Mutating a nanobody against a PD(D/E)XK endonuclease domain protein

The target is a PD(D/E)XK endonuclease domain-containing protein from Bacillaceae.

Target sequence: MNRYNQFDAVKKVCEILKDCGFEVARVSNPNAESDITITFNDKKANVLVRHLEKDHAYKNSPRTYKIYKVEAFDTYEERNNGLKSIDFVIGYNFNDDCFACIPINEYKDKRSTVIHEKEDTRHEYYNSFIALEEFI

Starting nanobody, numbered sequentially along the chain: EVQLVESGGGLVQTGDSLRLSCAASGSTDGIQITAWFRQAPGKQRELVARVFSTGKTSYADFAKVRFTISRDTAKQTVYLQMSSLRPEDTAVYYCAVFSRRGSYWGQGTQVTVSS

A model of the two together, with the target as the first chain:
């Protein structure tokens, strides 16, 4: 995971969200579990920002589209705490200039999740805020 | 690039109804939100209603009962149906769309409600 880009990723995700008409606030408290809050009509969503990483397993795939992974939590304890306090995980990939917006429930049994650019596994979260729009 | 054209404004009396239209053209892929805002003279622009790409709608408190936002995706047009109009609804009404590429605004349509 590219940790030196965390603040750049948060800034970029905020820009994308603002461009889509969301009200966004960056969480500046270093002890907070979330990176961003999104507010819409008194509704609030707590967001964790991560890197959207290419999944190396696709090298041998016959597919012509990209597969990504978002590692949201380092430990299962952190995941369990996130399930209580986080609503979404947004992964951003600077090389491909793409994102995934993933409901926290996708992490109920795992610390990372796989996103397909097209069809199949969790494609509905790729470059789309549909899940967030339905939440707020 | 998206272009927005508002229409349907005018002078009406208290209690009347009016339907505003916002026709979108150009590259509408990636639009997440389409919204109506209004601005009365000397006041800040305020949200009236919005519709998400999913079809979900939300309204400002003053609009919840009297106004309805709807979308005709085949015509790429969003409507604001206003009923039981009051003098305080007098404003320029703006249509806006929000996407990853930024926001786009129409030039506005005047609504004037006389007592």
């Amino acid at each position: 995971m590219n940790r030196y880009n965390q603040f750049d990723a948060v800034k970029k995700v905020c820009e994308i969200l603002k461009d889509c008409g969301f009200e966004v606030a960056r969480v500046s408290n270093p002890n907070a579990e979330s990176d961003i809050t999104i507010t819409f009509n008194d509704k609030k969503a707590n967001v964790l920002v991560r890197h959207l990483e290419k999944d190396h397993a696709y090298k041998n795939s016959p597919r012509t589209y990209k597969i990504y992974k978002v590692e949201a939590f380092d430990t299962y304890e952190e995941r369990n705490n996130g399930l209580k306090s986080i609503d979404f995980v947004i992964g951003y990939n600077f090389n491909d200039d793409c994102f995934a917006c993933i409901p926290i429930n996708e992490y109920k049994d795992k610390r990372s999740t796989v996103i397909h650019e097209k069809e199949d596994t969790r494609h509905e979260y790729y470059n789309s805020f549909i899940a967030l729009e339905e939440f707020i | 690039e998206v272009q927005l054209v508002e229409s349907g404004g005018g002078l009406v009396q208290t209690g009347d109804s009016l339907r505003l239209s916002c026709a979108a053209s150009g590259s509408t892929d990636g639009i997440q939100i389409t919204a109506w805002f209004r601005q009365a003279p000397g006041k800040q622009r305020e949200l009236v209603a919005r519709v998400f790409s999913t079809g979900k709608t939300s309204y400002a408190d003053f609009a919840k009962v009297r106004f309805t936002i709807s979308r005709d995706t085949a015509k790429q047009t969003v409507y604001l149906q206003m009923s039981s109009l009051r003098p305080e609804d007098t404003a320029v009404y703006y249509c806006a769309v929000f996407s990853r590429r930024g926001s786009y605004w129409g030039q506005g349509t005047q609504v004037t409600v006389s007592s």

All structures and outcomes here are computed, and none has been tested in the laboratory.

1. The binder's Ile33, in CDR1, rests on target Gly21, and its Phe98, in CDR3, lies against target Cys20 and Gly21. What effect do I33Y and F98K together have on affinity? Prediction: affinity decreases. The candidate has no reliable placement on the target. A charged, flexible lysine may cover this patch poorly, or tyrosine may crowd it. The starting design remains the parent sequence.

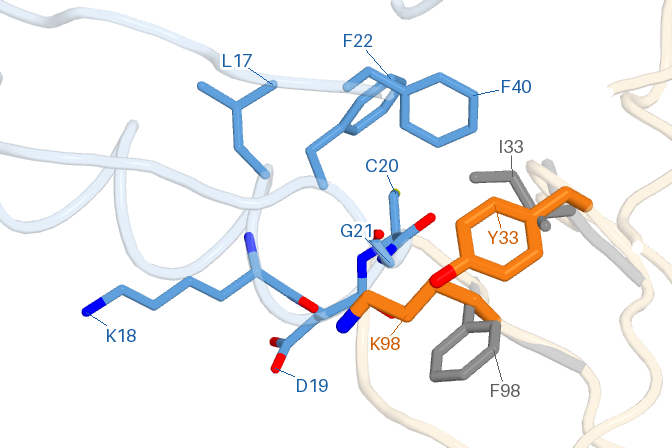
I33Y and F98K overlaid on the parent's pose near target Cys20 and Gly21, with old side chains gray, new ones orange and target residues blue. In every panel, a dashed line is a polar contact in that particular model; only those that persist from model to model count as bonds in the text.

2. Binder Ile33 touches Gly21, while binder Ser99 in CDR3 bonds backbone to backbone with target Asp19 and Cys20. Does combining I33Q with S99N reduce binding? Prediction: no, it increases it. Gln33 keeps the Gly21 contact and hydrogen-bonds to the Cys20 backbone, while Asn99 only grazes Asp19 and Cys20. Elsewhere, binder Gln32 and Thr54 gain hydrogen bonds to target Glu133, and binder Phe52 meets target Phe22. An amide plausibly suits exposed backbone, though neither mutation can be credited alone. Both enter the parent sequence.

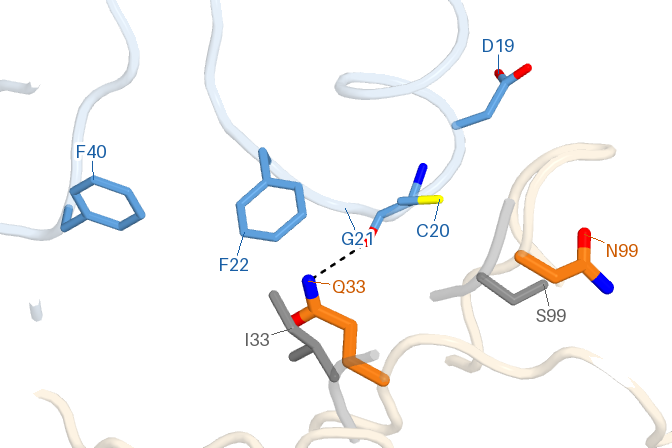
I33Q and S99N beside target Asp19, Cys20 and Gly21.

3. Binder Phe98 covers Cys20 and Gly21. Binder Arg100, also in CDR3, leans on target Ile16 and holds target Asp97 through a salt bridge and a hydrogen bond to its backbone. Does F98T with R100L enhance binding? Prediction: no, it reduces binding sharply. No dependable pose emerges. The pair removes both an aromatic ring and a positive charge, and either loss could be responsible.

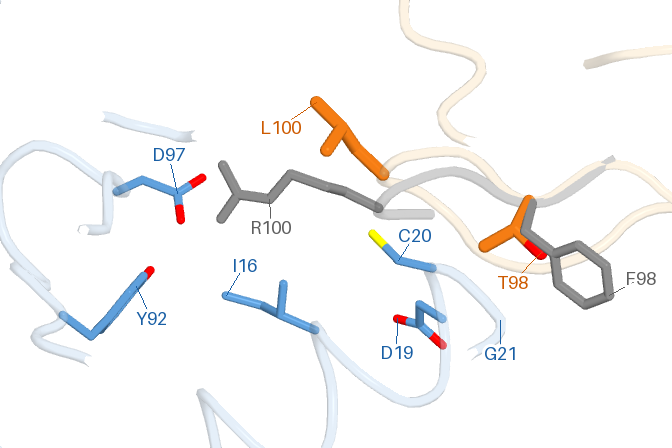
F98T and R100L overlaid on the parent's pose near target Ile16, Cys20, Gly21 and Asp97.

4. In the binder's CDR2, Ser53 brushes target Glu133, while Thr54 hydrogen-bonds to it and packs against both it and Ile130 in the same helix. Is S53Y with T54S an improvement on the parent sequence? Prediction: yes, an improvement. Tyr53 still only brushes Glu133. Ser54 loses Ile130 but keeps the Glu133 contacts and adds a hydrogen bond from its own backbone. The loop may now sit better against the carboxylate, through either mutation or both. Both are carried forward.

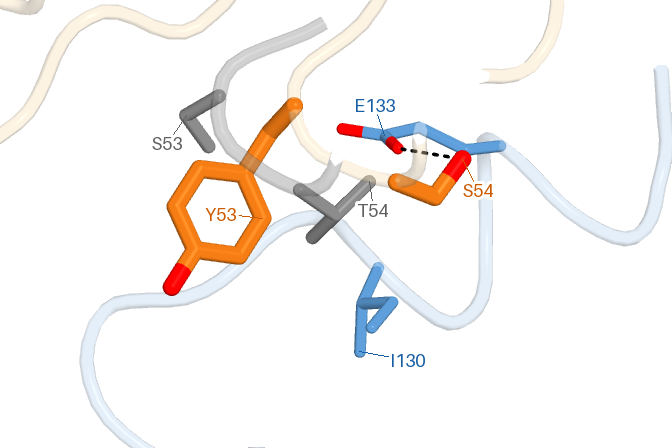
S53Y and T54S beside target Ile130 and Glu133.

5. Return to binder Phe98, lying on Cys20 and Gly21. Is F98W a good idea or a bad one for binding? Prediction: a bad idea; binding drops steeply. The nanobody no longer settles into a convincing position. Tryptophan is still aromatic, so its larger double ring probably fails to fit the space that phenylalanine occupies.

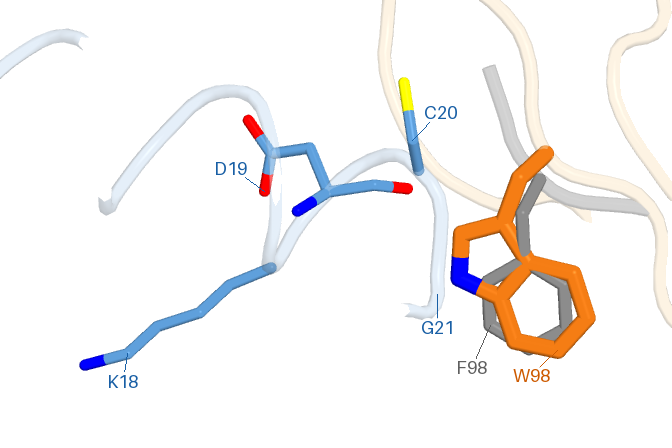
F98W overlaid on the parent's pose near target Asp19, Cys20 and Gly21.

6. Binder Arg100 now touches target Phe99 as well as Ile16, and still bonds to Asp97. How does binding shift, if at all, with R100V? Prediction: it shifts far downward. The docking becomes uncertain. With no second mutation involved, the loss belongs to this position. Valine likely lacks both the reach and the charged, hydrogen-bonding tip needed to engage Asp97.

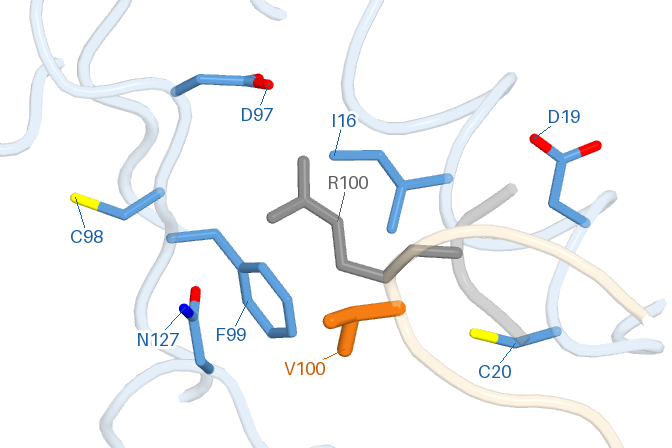
R100V with target Ile16, Asp97 and Phe99.

7. Consider an aliphatic side chain in place of binder Phe98, over Cys20 and Gly21. What does F98I do to affinity? Prediction: affinity decreases greatly. The candidate finds no trustworthy binding position, so hydrophobicity alone seems insufficient. Glycine has no side chain and leaves its backbone open, a surface that a flat ring may cover better than branched isoleucine does.

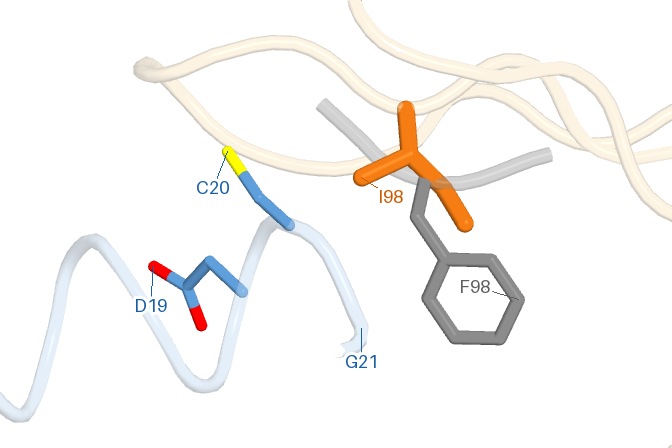
F98I beside target Asp19, Cys20 and Gly21.

8. Now put a small polar amide where binder Phe98 meets Cys20 and Gly21. Does F98N reduce binding? Prediction: yes, severely. Again the pose is unresolved. With lysine, threonine, tryptophan, isoleucine and asparagine all appearing in weaker candidates, the last three as lone mutations, the likeliest requirement is phenylalanine's particular size and shape.

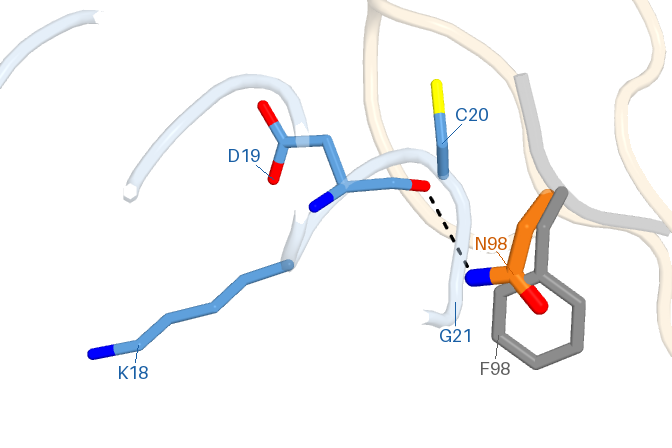
F98N beside target Asp19, Cys20 and Gly21.

9. Binder Gln32 in CDR1 packs against target Cys20, Phe22 and Phe129 and hydrogen-bonds to Glu133. Binder Arg100 spans Ile16, Phe99 and Asp97. Does Q32D with R100K enhance binding? Prediction: no, it reduces binding heavily. No credible arrangement of the complex results. Aspartate would bring a negative charge near Glu133, while lysine keeps the positive charge but lacks arginine's broad guanidinium group. Either could be at fault, so lysine's own effect stays unknown.

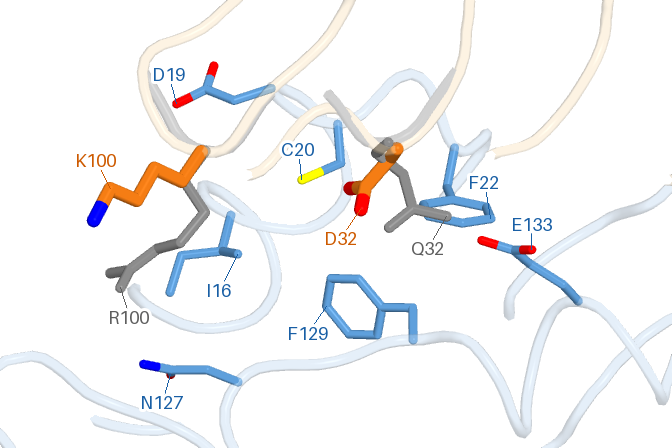
Q32D and R100K overlaid on the parent's pose near target Ile16, Cys20, Phe22, Phe129 and Glu133.

10. Binder Gly102 in CDR3 makes only glancing contact with target Asp19. Would G102H improve on the parent sequence? Prediction: no, a long step backward. The nanobody's placement becomes unreliable, which so faint a contact does not explain. Glycine may permit a bend that CDR3 needs, or there may be no room for a ring.

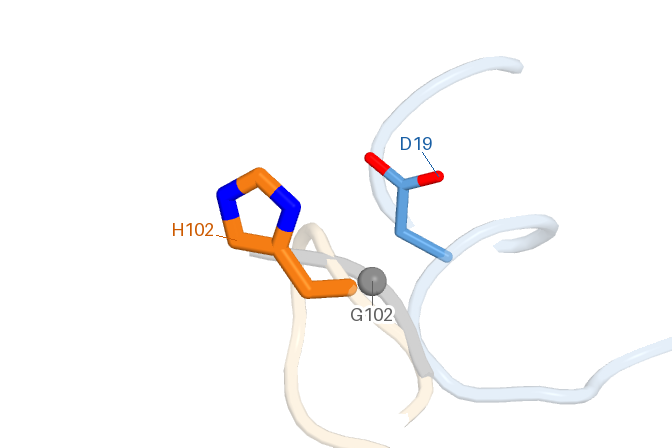
G102H overlaid on the parent's pose near target Asp19.

11. Binder Tyr53 skims target Glu133, and binder Ser54 packs against it and hydrogen-bonds to it through both side chain and backbone. Are Y53G and S54A together a good idea or a bad one? Prediction: a bad idea; binding drops a long way. Gly53 still skims Glu133, but Ala54 retains only the backbone bond, and binder Arg100 loses touch with target Phe99. The missing hydroxyl is a plausible cause, although glycine could also loosen the loop.

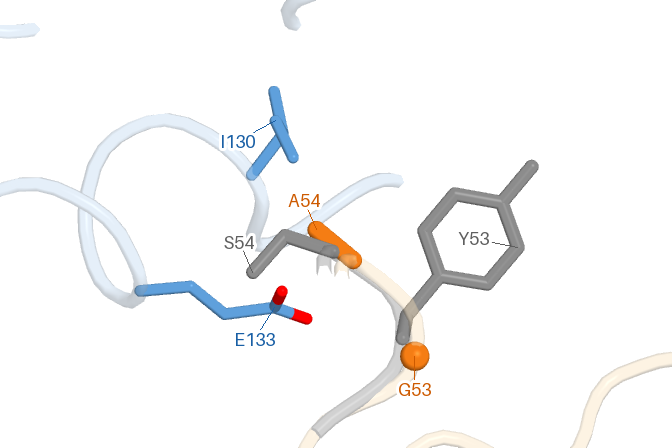
Y53G and S54A beside target Ile130 and Glu133.

12. Further along CDR2, binder Ser58 scarcely reaches target Asn41. Which way does binding shift, if at all, with S58L? Prediction: it shifts strongly upward. Leu58 packs against target Phe40, Asn41 and Ile136. Binder Lys56 gains a hydrogen bond to the Glu133 backbone, and the backbone of binder Tyr59 gains one to Asn41, although Arg100 gives up target Phe99. Leucine probably fills a largely hydrophobic space that serine leaves open, seating its neighbours too. S58L joins the parent sequence.

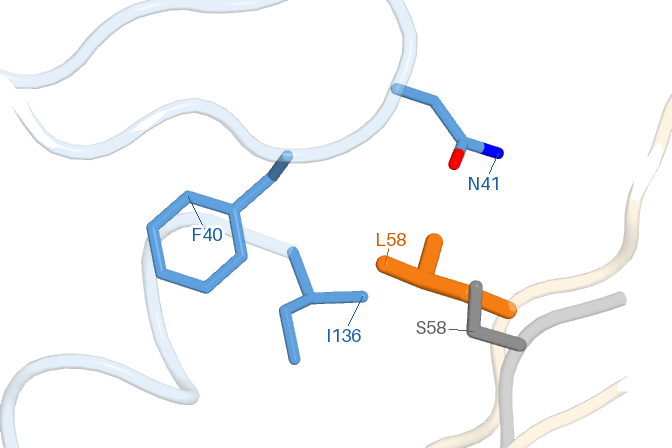
S58L with target Phe40, Asn41 and Ile136.

13. Binder Ser54 holds Glu133 through hydrogen bonds and packing, while binder Arg101 in CDR3 lightly touches target Asp19. What is the effect of S54T with R101N on affinity? Prediction: no discernible effect. Thr54 preserves the Glu133 bonds and adds packing on Ile130, Asn101 stays marginal, and binder Lys56 loses a salt bridge to target Glu134. Either small hydroxyl residue appears to serve at 54, which hints that Tyr53 contributed to the gain in candidate 4. The parent sequence is unchanged.

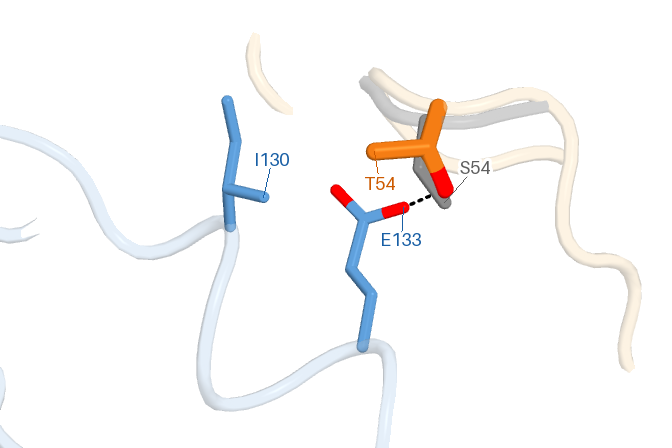
S54T beside target Ile130 and Glu133.

14. Binder Asp29 in CDR1 has no lasting contact with the target. Does D29S reduce binding? Prediction: no, binding holds. Ser29 makes no steady contact either, so the position is probably too far from the interface for this lost charge to matter. The parent sequence keeps Asp29.

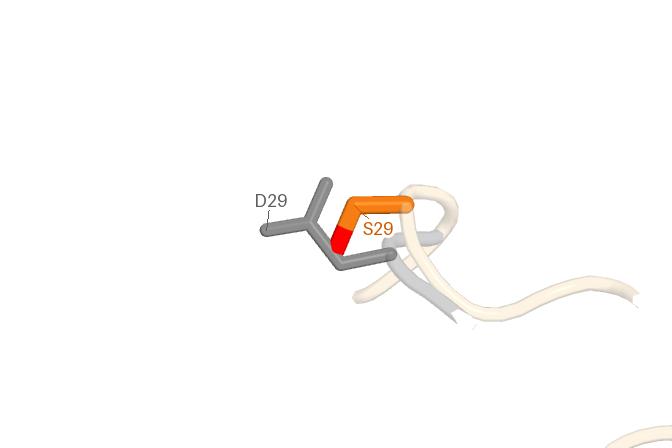
D29S, with no target residue close enough to be drawn.

15. In CDR2, binder Arg50 hydrogen-bonds to the backbone of target Gly21, and Ser54 bonds to Glu133. Does R50L with S54N enhance binding? Prediction: no, it reduces binding markedly. The complex has no well-defined pose. Leucine's side chain cannot donate the bond to Gly21, and asparagine may fit against Glu133 less neatly than a small hydroxyl residue. The two effects cannot be separated here.

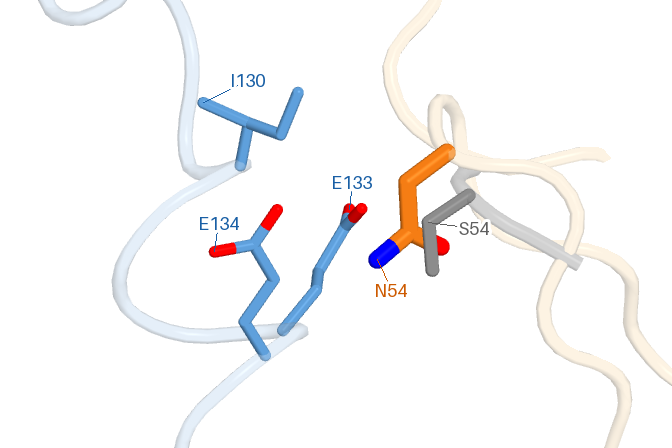
S54N near target Ile130, Glu133 and Glu134.

16. Binder Arg100 rests on Ile16 and pairs with Asp97, while binder Ser103, also in CDR3, just grazes target Asp19. Is R100D with S103R an improvement on the parent sequence? Prediction: no, a major step backward. The binding position is once more in doubt. Aspartate at 100 would likely repel target Asp97, and the arginine at 103 does not rescue the candidate, though its own effect is unknown.

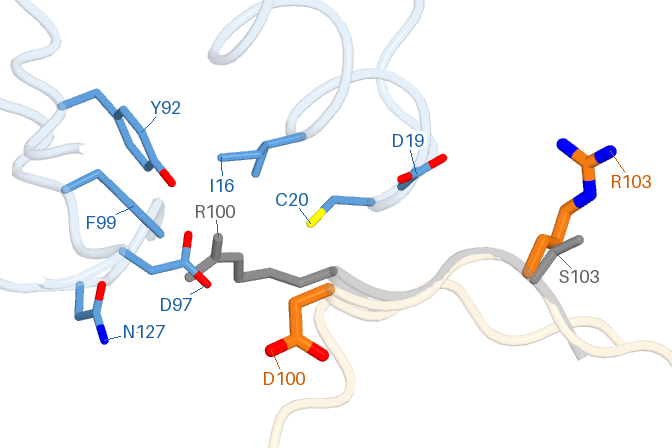
R100D and S103R overlaid on the parent's pose near target Ile16, Asp19 and Asp97.

The best design is candidate 12, which carries I33Q, S53Y, T54S, S58L and S99N. It is predicted to bind far better than the starting nanobody, and its interface is modelled with confidence.

Final sequence: EVQLVESGGGLVQTGDSLRLSCAASGSTDGIQQTAWFRQAPGKQRELVARVFYSGKTLYADFAKVRFTISRDTAKQTVYLQMSSLRPEDTAVYYCAVFNRRGSYWGQGTQVTVSS

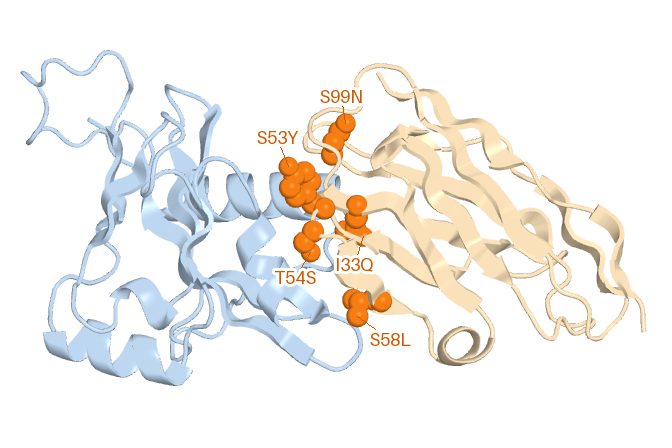
The whole final complex, with the target pale blue, the binder pale orange and the side chains that differ from the start as orange spheres.

What, then, does this target want from a binder? Around target Cys20 and Gly21, the predictions favor phenylalanine at binder position 98, Gln32 packed against Cys20, and hydrogen-bond donors facing the exposed backbone: Gln33 to both residues and Arg50 to Gly21. They also favor arginine at 100, lying along Ile16 and pairing with Asp97. Every candidate that replaces Phe98 or Arg100 is predicted to be weaker.

Around target Glu133, the predictions favor serine or threonine at binder position 54. In the final model, binder Phe52 packs on Phe22, Glu133 and Ile136, Tyr53 rests on Ile130 and bonds to Glu133 through its backbone, and Lys56 forms a salt bridge with Glu134. The clearest predicted gain from a single mutation comes from hydrophobic leucine at 58, against target Phe40, Asn41 and Ile136.

The predictions argue against changing the ring at 98, shortening the side chain or removing the charge at 100, and putting bulk in place of Gly102. Less certainly, because these mutations come in pairs, they discourage an acid at 32 and the loss of Arg50 or of the hydroxyl at 54. Positions 29 and 101 appear more forgiving.